Mutating a minibinder against a Ppx/GppA phosphatase C-terminal domain-containing protein

The target was a Ppx/GppA phosphatase C-terminal domain-containing protein from Actinomycetota.

Target sequence, possibly a single domain: MSPPSPHHRHSYYVIRNSDLLSGFTDREIELIALIARYHRKGLPRATHPEFAALPKADQRLVRACAGLLRICIGLDRTHDARVAAIEVQADDGLLTVTAVPRDGVDIGLELFSAAERTDLLTEALDLTVQVAGAT

Starting minibinder sequence: MQELFARLAKFAEERYSDSDDPSEEEFEEFAAIPAAADLIKQFREYSKYDSDEELEEIYFELLEEAFRQFSDFTREARRFFRVARERRRR

Here is the predicted structure of the unmutated complex.
Amino acid sequence: MSPPSPHHRHSYYVIRNSDLLSGFTDREIELIALIARYHRKGLPRATHPEFAALPKADQRLVRACAGLLRICIGLDRTHDARVAAIEVQADDGLLTVTAVPRDGVDIGLELFSAAERTDLLTEALDLTVQVAGAT
Amino acid sequence: MQELFARLAKFAEERYSDSDDPSEEEFEEFAAIPAAADLIKQFREYSKYDSDEELEEIYFELLEEAFRQFSDFTREARRFFRVARERRRR
């Protein structure tokens, strides 16, 4: 009956109990740990005690930062750095992330994967987020 | 940034040295820590902005930077884990 992730966010616990992030305040270490937790896993929810305990402004910050990283994971899906750069344009409630491939490299999988990972950032910013390839 | 990566490399070496290679999930979560730390440091610089419009521009700038930081950190972390795995096979 174990949860899908290790025992109650093991990486979160280790981060908080180590010297890895000296130079950050306790609040900042908490935010960093939650961003790392949510950049790949399910969305933050009111039933998640560590997230629910944050002030609302910090909840939004965690959602936005984790949402940014979820898109970045998709854009590096093959782990080959096929996307050389991104360009960002906002207009009329739409955020467009345009991925620029390295010369001669197909990035179809990266575009598809990033497009599947826009929901958290959309929620955090209250914008429609789309991903497109440069032409 | 390089100092944080050195601390993470040492931490990963101690945690995974005797028993197991990290799972892909553990690796990806661990590799995201430098990028998350960098986002929080950058957001520190922008914490004075109050309007939603200004905050959205900050997130746009952070998205471009987050991509560079995340890709660089994951590449370096993969190189580290590859080397550590090869040492254990010997």

Nothing here was measured experimentally; the structures and the effects on binding are all computational predictions.

In round 1, Glu29→Tyr/Ala37→Leu was predicted to be highly detrimental to binding. Both positions lay on the binder's second helix, where Glu29 had touched target Ser11 and formed a salt bridge with target Lys41, while Ala37 had sat against target Phe24 and Ile32. The variant could not be placed reliably, so the lost charge and the added bulk were only plausible causes. The starting design remained the current lead.

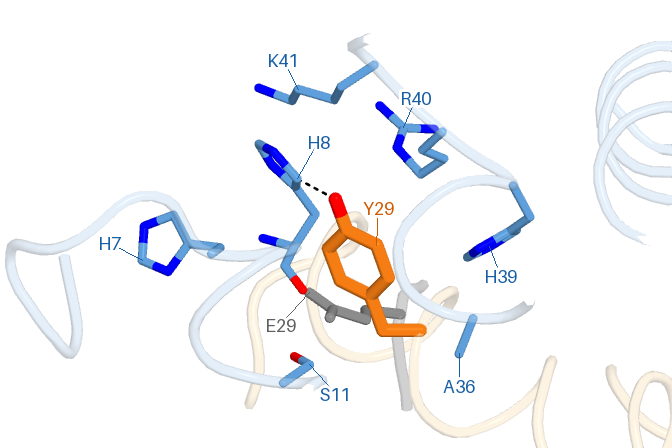
Glu29→Tyr, with the old side chain in gray, the new one in orange, and target residues including Ser11, His39 and Lys41 in blue. Each close-up shows one of several predicted models, with close polar atoms joined by dashes; only those that persist from model to model count as bonds in the text.

The computed outcome of round 2, Phe60→Leu/Ala66→Met, was a large loss against the current lead. On the binder's third helix, Phe60 had covered target Ala90, Leu95 and Leu127, and Ala66 had just reached target Cys72. No trustworthy binding mode emerged. Methionine may have crowded a tight spot, but the two mutations could not be separated.

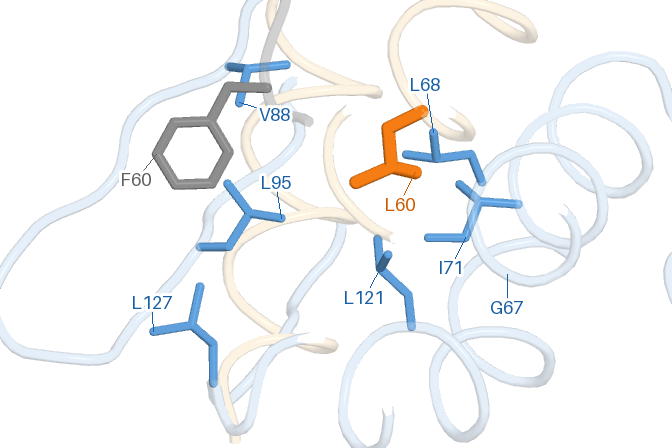
Phe60→Leu, overlaid on the earlier design's pose, near target Val88, Leu95 and Leu127.

Round 3, Lys41→Arg/Tyr59→His/Leu63→Asn, left a much weaker predicted binder. Binder Lys41 had rested on target Phe24, Tyr59 on target Ala64 and Leu125, and Leu63 among target Leu68, Ile86 and Val88. Burying a polar amide in that last, greasy patch looked especially costly, although the modelled complex was too uncertain to confirm it.

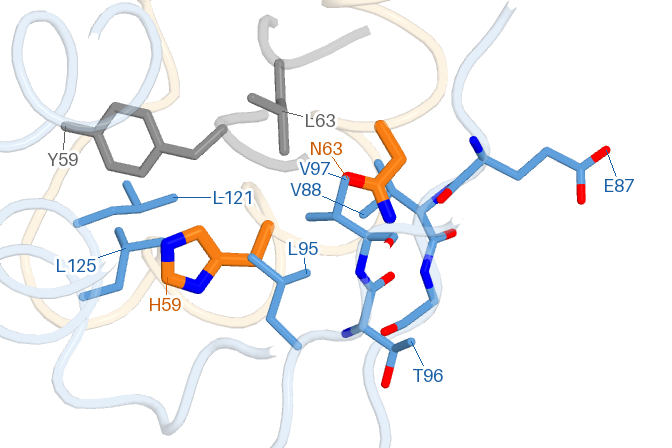
Tyr59→His/Leu63→Asn, overlaid on the earlier design's pose, near target Val88, Val97 and Leu125.

Following Arg78→Asn in round 4, the binder was expected to bind about as tightly as the current lead, which was kept. Asparagine, late in the third helix, still touched and hydrogen-bonded to target His79. That contact apparently needed neither the length nor the charge of arginine.

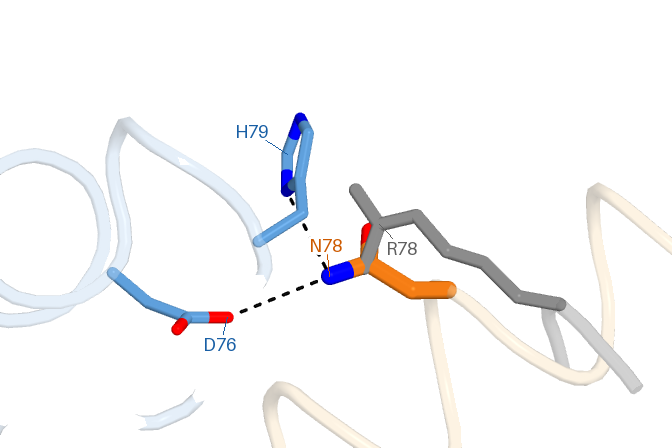
Arg78→Asn beside target Asp76 and His79.

With Ala37→Phe/Asp52→Ala in round 5, the modelled association seemed to deteriorate. Phenylalanine met target Phe24 and Ile32 just as alanine had, finding no new partner for its extra bulk. Binder Ala52, on the third helix, only grazed target Arg60, with which aspartate had formed a salt bridge. Either mutation could have been responsible.

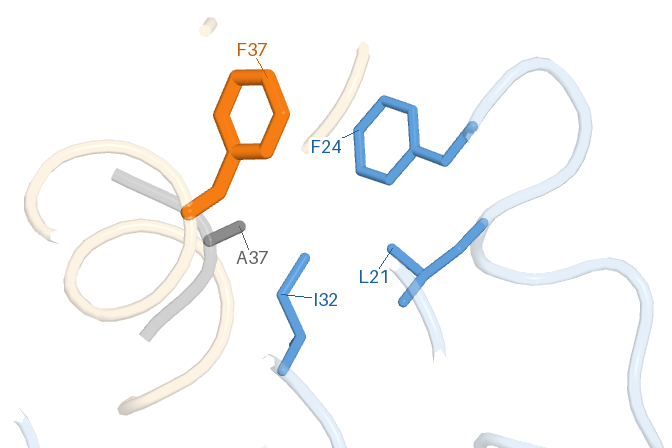
Ala37→Phe with target Leu21, Phe24 and Ile32.

For predicted binding, Glu29→Pro/Phe43→Ala in round 6 was severely detrimental. It removed the carboxylate that had paired with target Lys41 and the ring that had lain against target Leu61. Proline, which lacks a backbone amide hydrogen, may also have disturbed the binder's second helix, but there was no dependable complex to inspect.

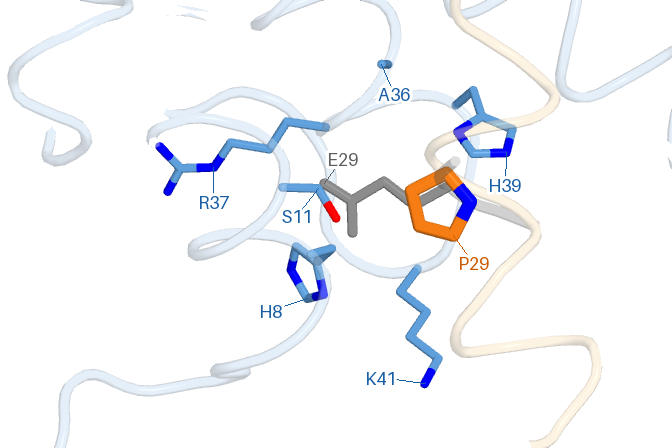
Glu29→Pro near target Ser11, His39 and Lys41.

In round 7, the computed result for Arg15→Tyr/Tyr59→Leu/Phe60→Ala was a wash, and the current lead stood. On the binder's first helix, Tyr15 settled against target Arg9 and Val14, where arginine had made only glancing contact. Binder Leu59 exchanged target Ala64 for Leu68 and kept Leu125, while binder Ala60 gave up the ring's contacts and touched target Val88. The Phe60 ring was thus dispensable in this combination, which cast some suspicion back on Ala66→Met.

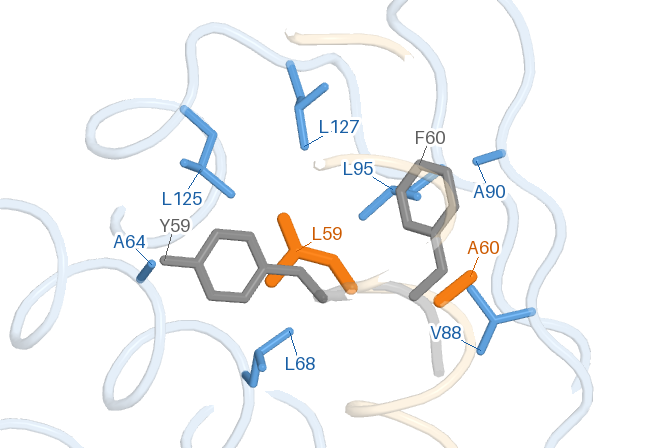
Tyr59→Leu/Phe60→Ala among target Ala64, Leu68, Val88 and Leu125.

Round 8, Glu24→Lys, produced a far weaker predicted binder with no well-defined placement on the target. Binder Glu24, early in the second helix, had merely brushed target His79, so its contacts did not explain so large an effect. One possibility was repulsion between the new lysine and nearby target Arg40.

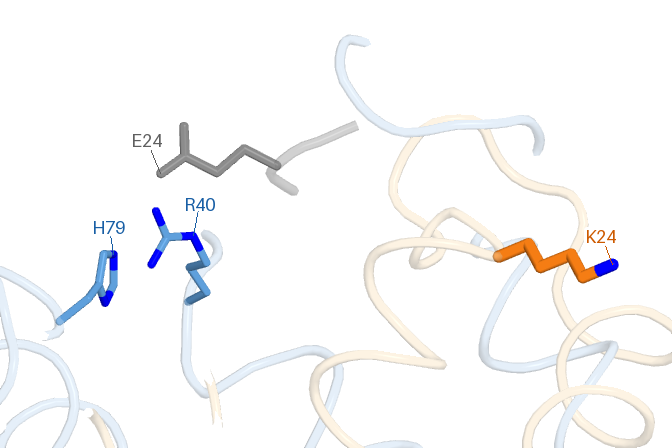
Glu24→Lys, overlaid on the earlier design's pose, near target Arg40 and His79.

After Pro34→Tyr/Tyr59→Leu in round 9, the binder was predicted to bind more tightly, and it became the current lead. Binder position 34 made no persistent target contact either way, and Leu59 kept target Ala64 but lost Leu125. Elsewhere, binder Glu25 gained a salt bridge to target Arg40, while binder Arg7 lost its hydrogen bond to target Ser22. Removing proline may have helped the second helix settle, but neither mutation was tested alone.

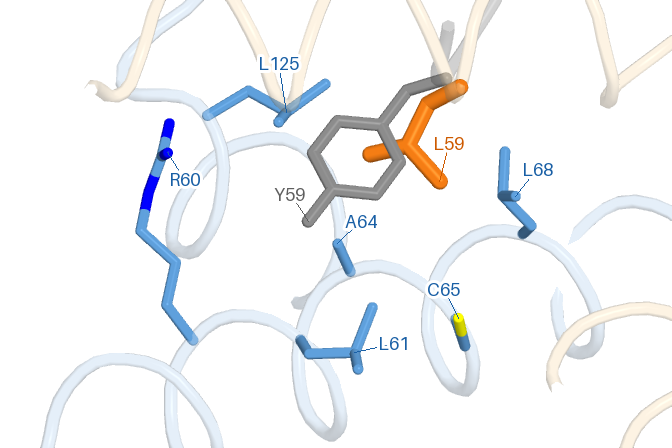
Tyr59→Leu with target Ala64, Leu68 and Leu125.

With Leu4→Met/Glu28→Pro/Phe67→Lys in round 10, the computed association deteriorated sharply, leaving no reliable arrangement of the chains. Binder Leu4 had touched target Leu21, and binder Glu28 had made only faint contacts. Binder Phe67, however, had filled a hydrophobic site formed by target Cys72, Leu75, Val83, Ala85 and Ile86. A charge there was a likely liability, as was proline within the second helix.

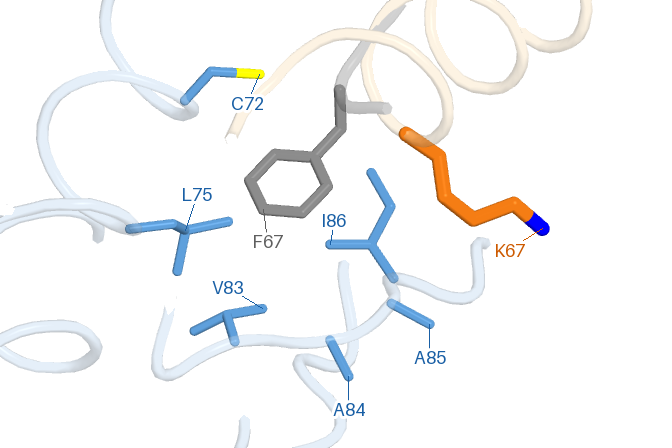
Phe67→Lys among target Cys72, Leu75, Val83 and Ile86.

In round 11, Glu24→Asp/Glu57→Arg/Glu64→Asp was beneficial for predicted binding, and all three mutations were carried forward. Binder Asp24 stayed against target His79, and position 57 remained without a regular partner. Binder Asp64 hydrogen-bonded to the backbone of target Ile86, whereas the longer glutamate had reached that of Val88. Binder Glu28 also gained a salt bridge to target Arg40 and a hydrogen bond to target His79. The shorter acids may have fitted better, though the gain belonged to the set.

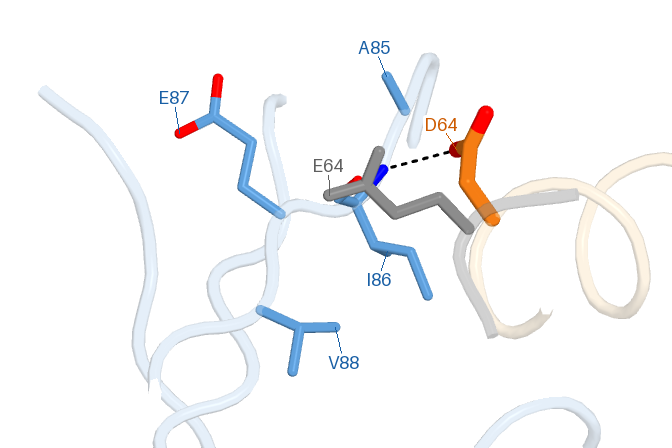
Glu64→Asp alongside target Ala85, Ile86, Glu87 and Val88.

Against this current lead, round 12, Leu55→Phe, came out even in predicted binding and was not kept. The ring, on the third helix, retained leucine's contacts with target Arg60, Leu61 and Ala64 and added Leu125. Losses elsewhere, including the hydrogen bond from binder Tyr49 to target Arg27, may have offset the extra packing.

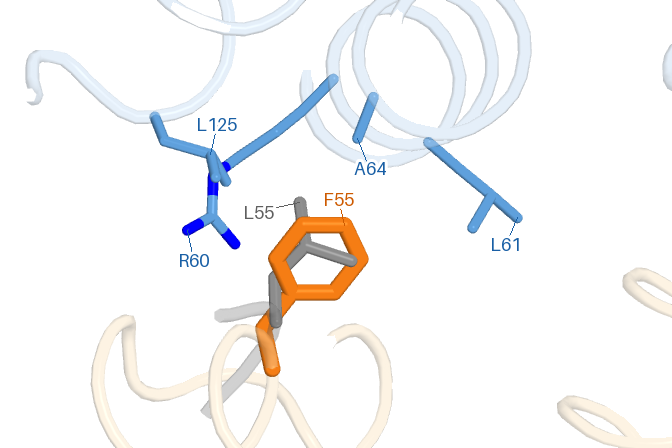
Leu55→Phe with target Arg60, Leu61, Ala64 and Leu125.

Glu25→His/Asp52→Tyr, in round 13, left the design a weaker binder in the prediction. Binder His25 still touched target Arg40, and binder Tyr52 spread over target Arg60, Leu125 and Asp126, but the salt bridges to both arginines were gone. As in round 5, a decline accompanied the removal of Asp52, hinting that charge mattered more there than contact area.

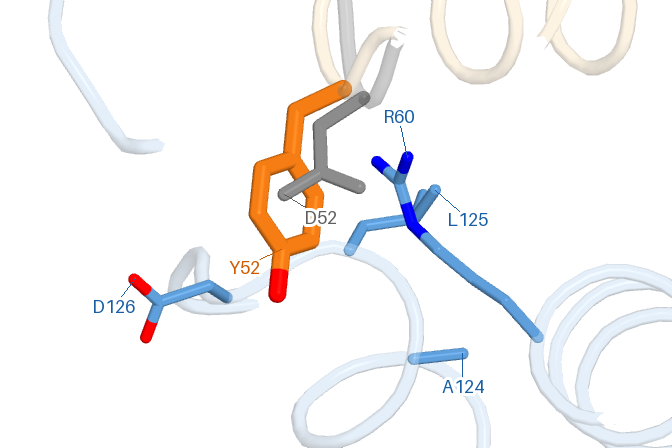
Asp52→Tyr near target Arg60, Leu125 and Asp126.

Following Phe11→Tyr in round 14, binding was expected to be about as tight as before, and the current lead was unchanged. This first-helix ring kept target Val14 but no longer lay against target Leu20. The added hydroxyl found no hydrogen-bond partner on the target, so it seemed to offer this nonpolar patch little.

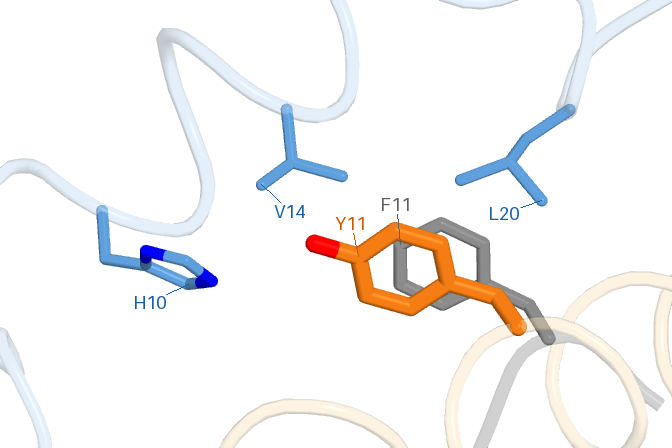
Phe11→Tyr with target His10, Val14 and Leu20.

With Glu25→Phe in round 15, the modelled association seemed to hold, though the mutation was not adopted. The salt bridge to target Arg40 gave way to a marginal contact at no evident cost. That made Asp52→Tyr the likelier cause of the loss in round 13, without proving it.

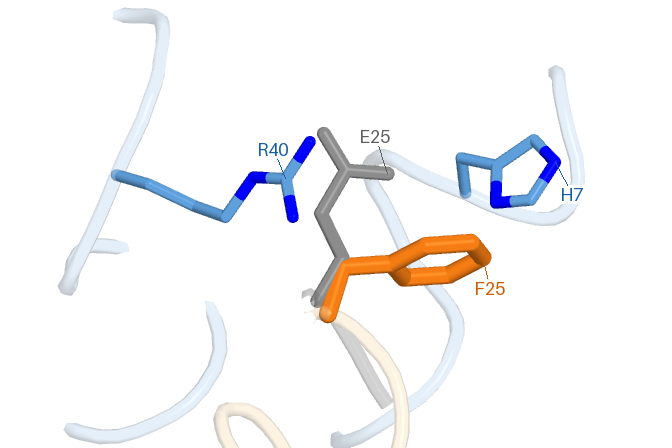
Glu25→Phe near target His7 and Arg40.

In round 16, Glu26→Phe was computed to benefit binding, and the variant became the current lead. Neither side chain at this second-helix position engaged the target consistently. Binder Asp24 gained a hydrogen bond to target His79, while binder Glu28 lost its polar links to target Arg40 and His79. Direct contacts did not explain the gain, which might have reflected a change in how the helix sat.

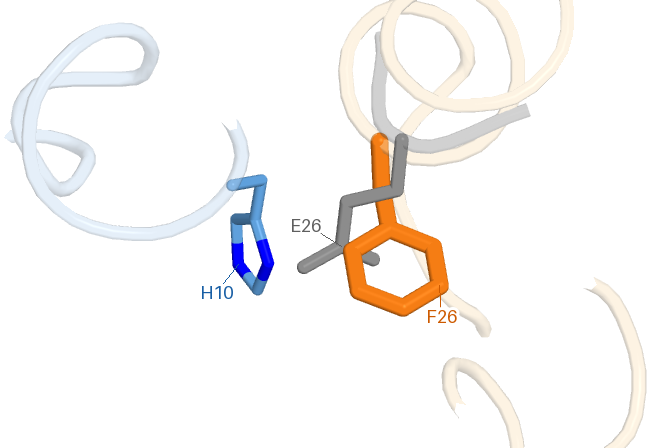
Glu26→Phe shown with target His10.

The predicted outcome of round 17, Glu29→Asp/Arg78→Gln, was a loss. Binder Asp29 formed a salt bridge with target Arg40 but left target His10 and Ser11, where glutamate had rested, and binder Gln78 scarcely reached target His79. Asparagine had been tolerated at 78, which pointed toward Asp29, but it had also preserved the His79 contact, so glutamine could not be cleared.

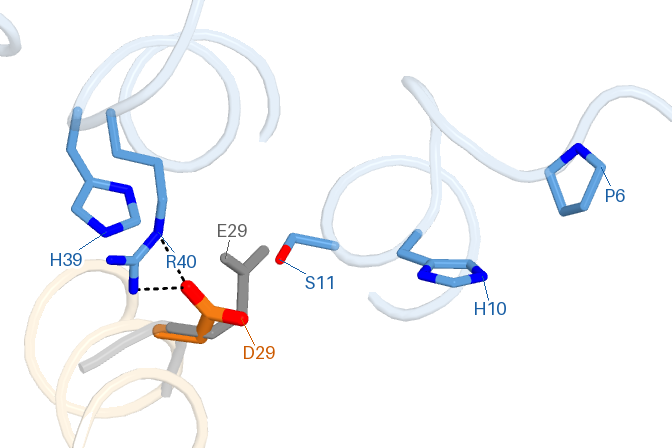
Glu29→Asp with target His10, Ser11 and Arg40.

Round 18, Leu8→Ile/Phe67→Pro/Ser71→Pro, made for a much weaker predicted binder. Binder Ile8 still touched target Leu20. Binder Pro67, however, kept only target Ile86 from the site phenylalanine had filled, and binder Pro71 traded a hydrogen bond to target Asp76 for contact with target Ala81. Prolines a turn apart probably strained the third helix as well.

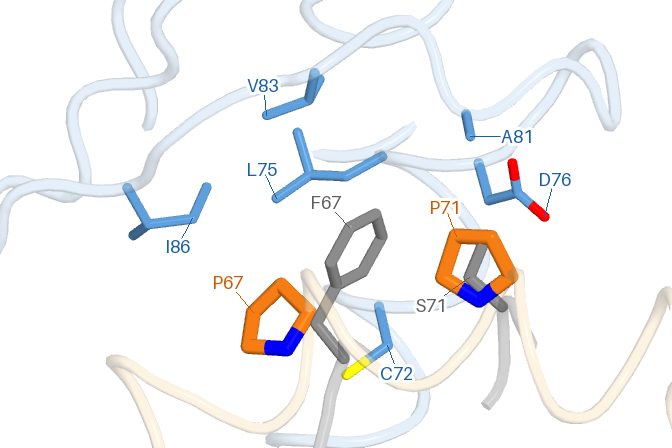
Phe67→Pro/Ser71→Pro with target Cys72, Asp76, Ala81 and Ile86.

After Phe11→Ile/Lys41→Ala/Asp64→Glu in round 19, the binder was expected to bind far less tightly. Binder Ile11 lost target Val14 and only skimmed Leu20, while binder Ala41 still met target Phe24. Binder Glu64 lay against target Ile86 without aspartate's hydrogen bond to its backbone, and binder Ser71 lost its bond to target Asp76. Since glutamate at 64 had served in earlier leads, the missing ring at 11 was a reasonable suspect, but nothing isolated it.

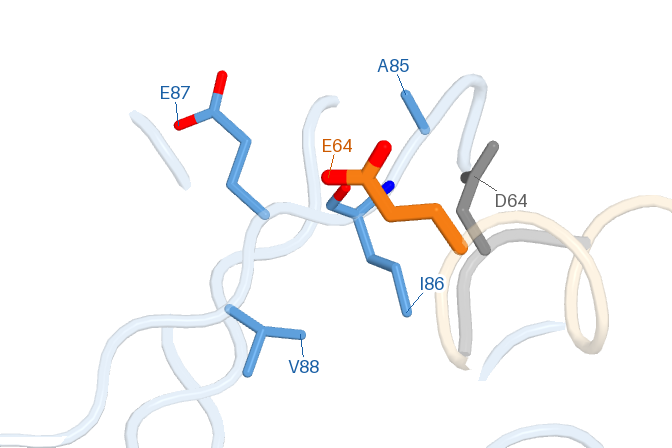
Asp64→Glu alongside target Ala85, Ile86, Glu87 and Val88.

The best design overall was the one from round 16, carrying Glu24→Asp/Glu26→Phe/Pro34→Tyr/Glu57→Arg/Tyr59→Leu/Glu64→Asp. Its predicted binding was far better than that of the starting design, and its interface was modelled with confidence.

Final sequence: MQELFARLAKFAEERYSDSDDPSDEFFEEFAAIYAAADLIKQFREYSKYDSDEELERILFELLDEAFRQFSDFTREARRFFRVARERRRR

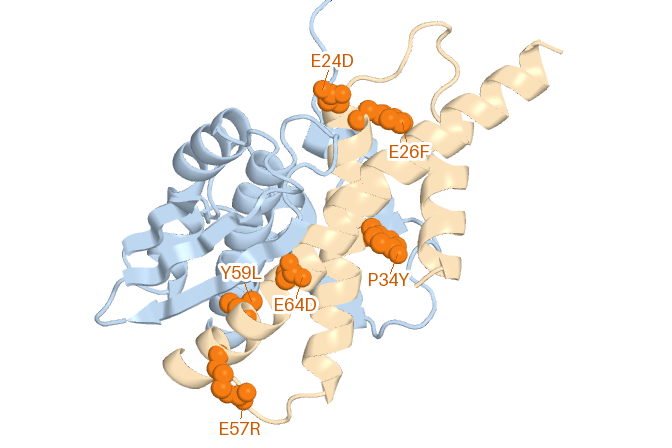
The whole final complex, with the target in pale blue, the binder in pale orange and the side chains that differ from the start as orange spheres.

Taken together, the predictions favored a broad hydrophobic face spanning the binder's three helices. On the third, that meant Phe67 against target Cys72, Leu75, Val83 and Ile86, Leu63 against target Leu68, Val88 and Val97, and Leu59 against target Ala64 and Leu68. On the second, small Ala36 and Ala37 and larger Ile40 and Phe43 covered target Phe24, Ile32, Ile35 and Leu61. On the first, an aromatic ring at 11 met target Val14. Much of this rested on modelled contacts and grouped mutations.

Around that face, the favored binder had an acid at 24 near target His79, glutamate at 29 by target His10 and Ser11, Arg44 paired with target Glu28, Asp52 paired with target Arg60, Asp64 at the backbone of target Ile86, and hydroxyls at 71 and 74 for target Asp76. Binder positions 25, 55 and 78 each tolerated a substitution, and phenylalanine at 26 helped without steady contact. The predictions argued most directly against lysine at binder position 24. They also disfavored combinations that put proline into the interface helices, placed polar or charged side chains at 63 or 67, enlarged Ala37 or Ala66, or removed the charge at 52.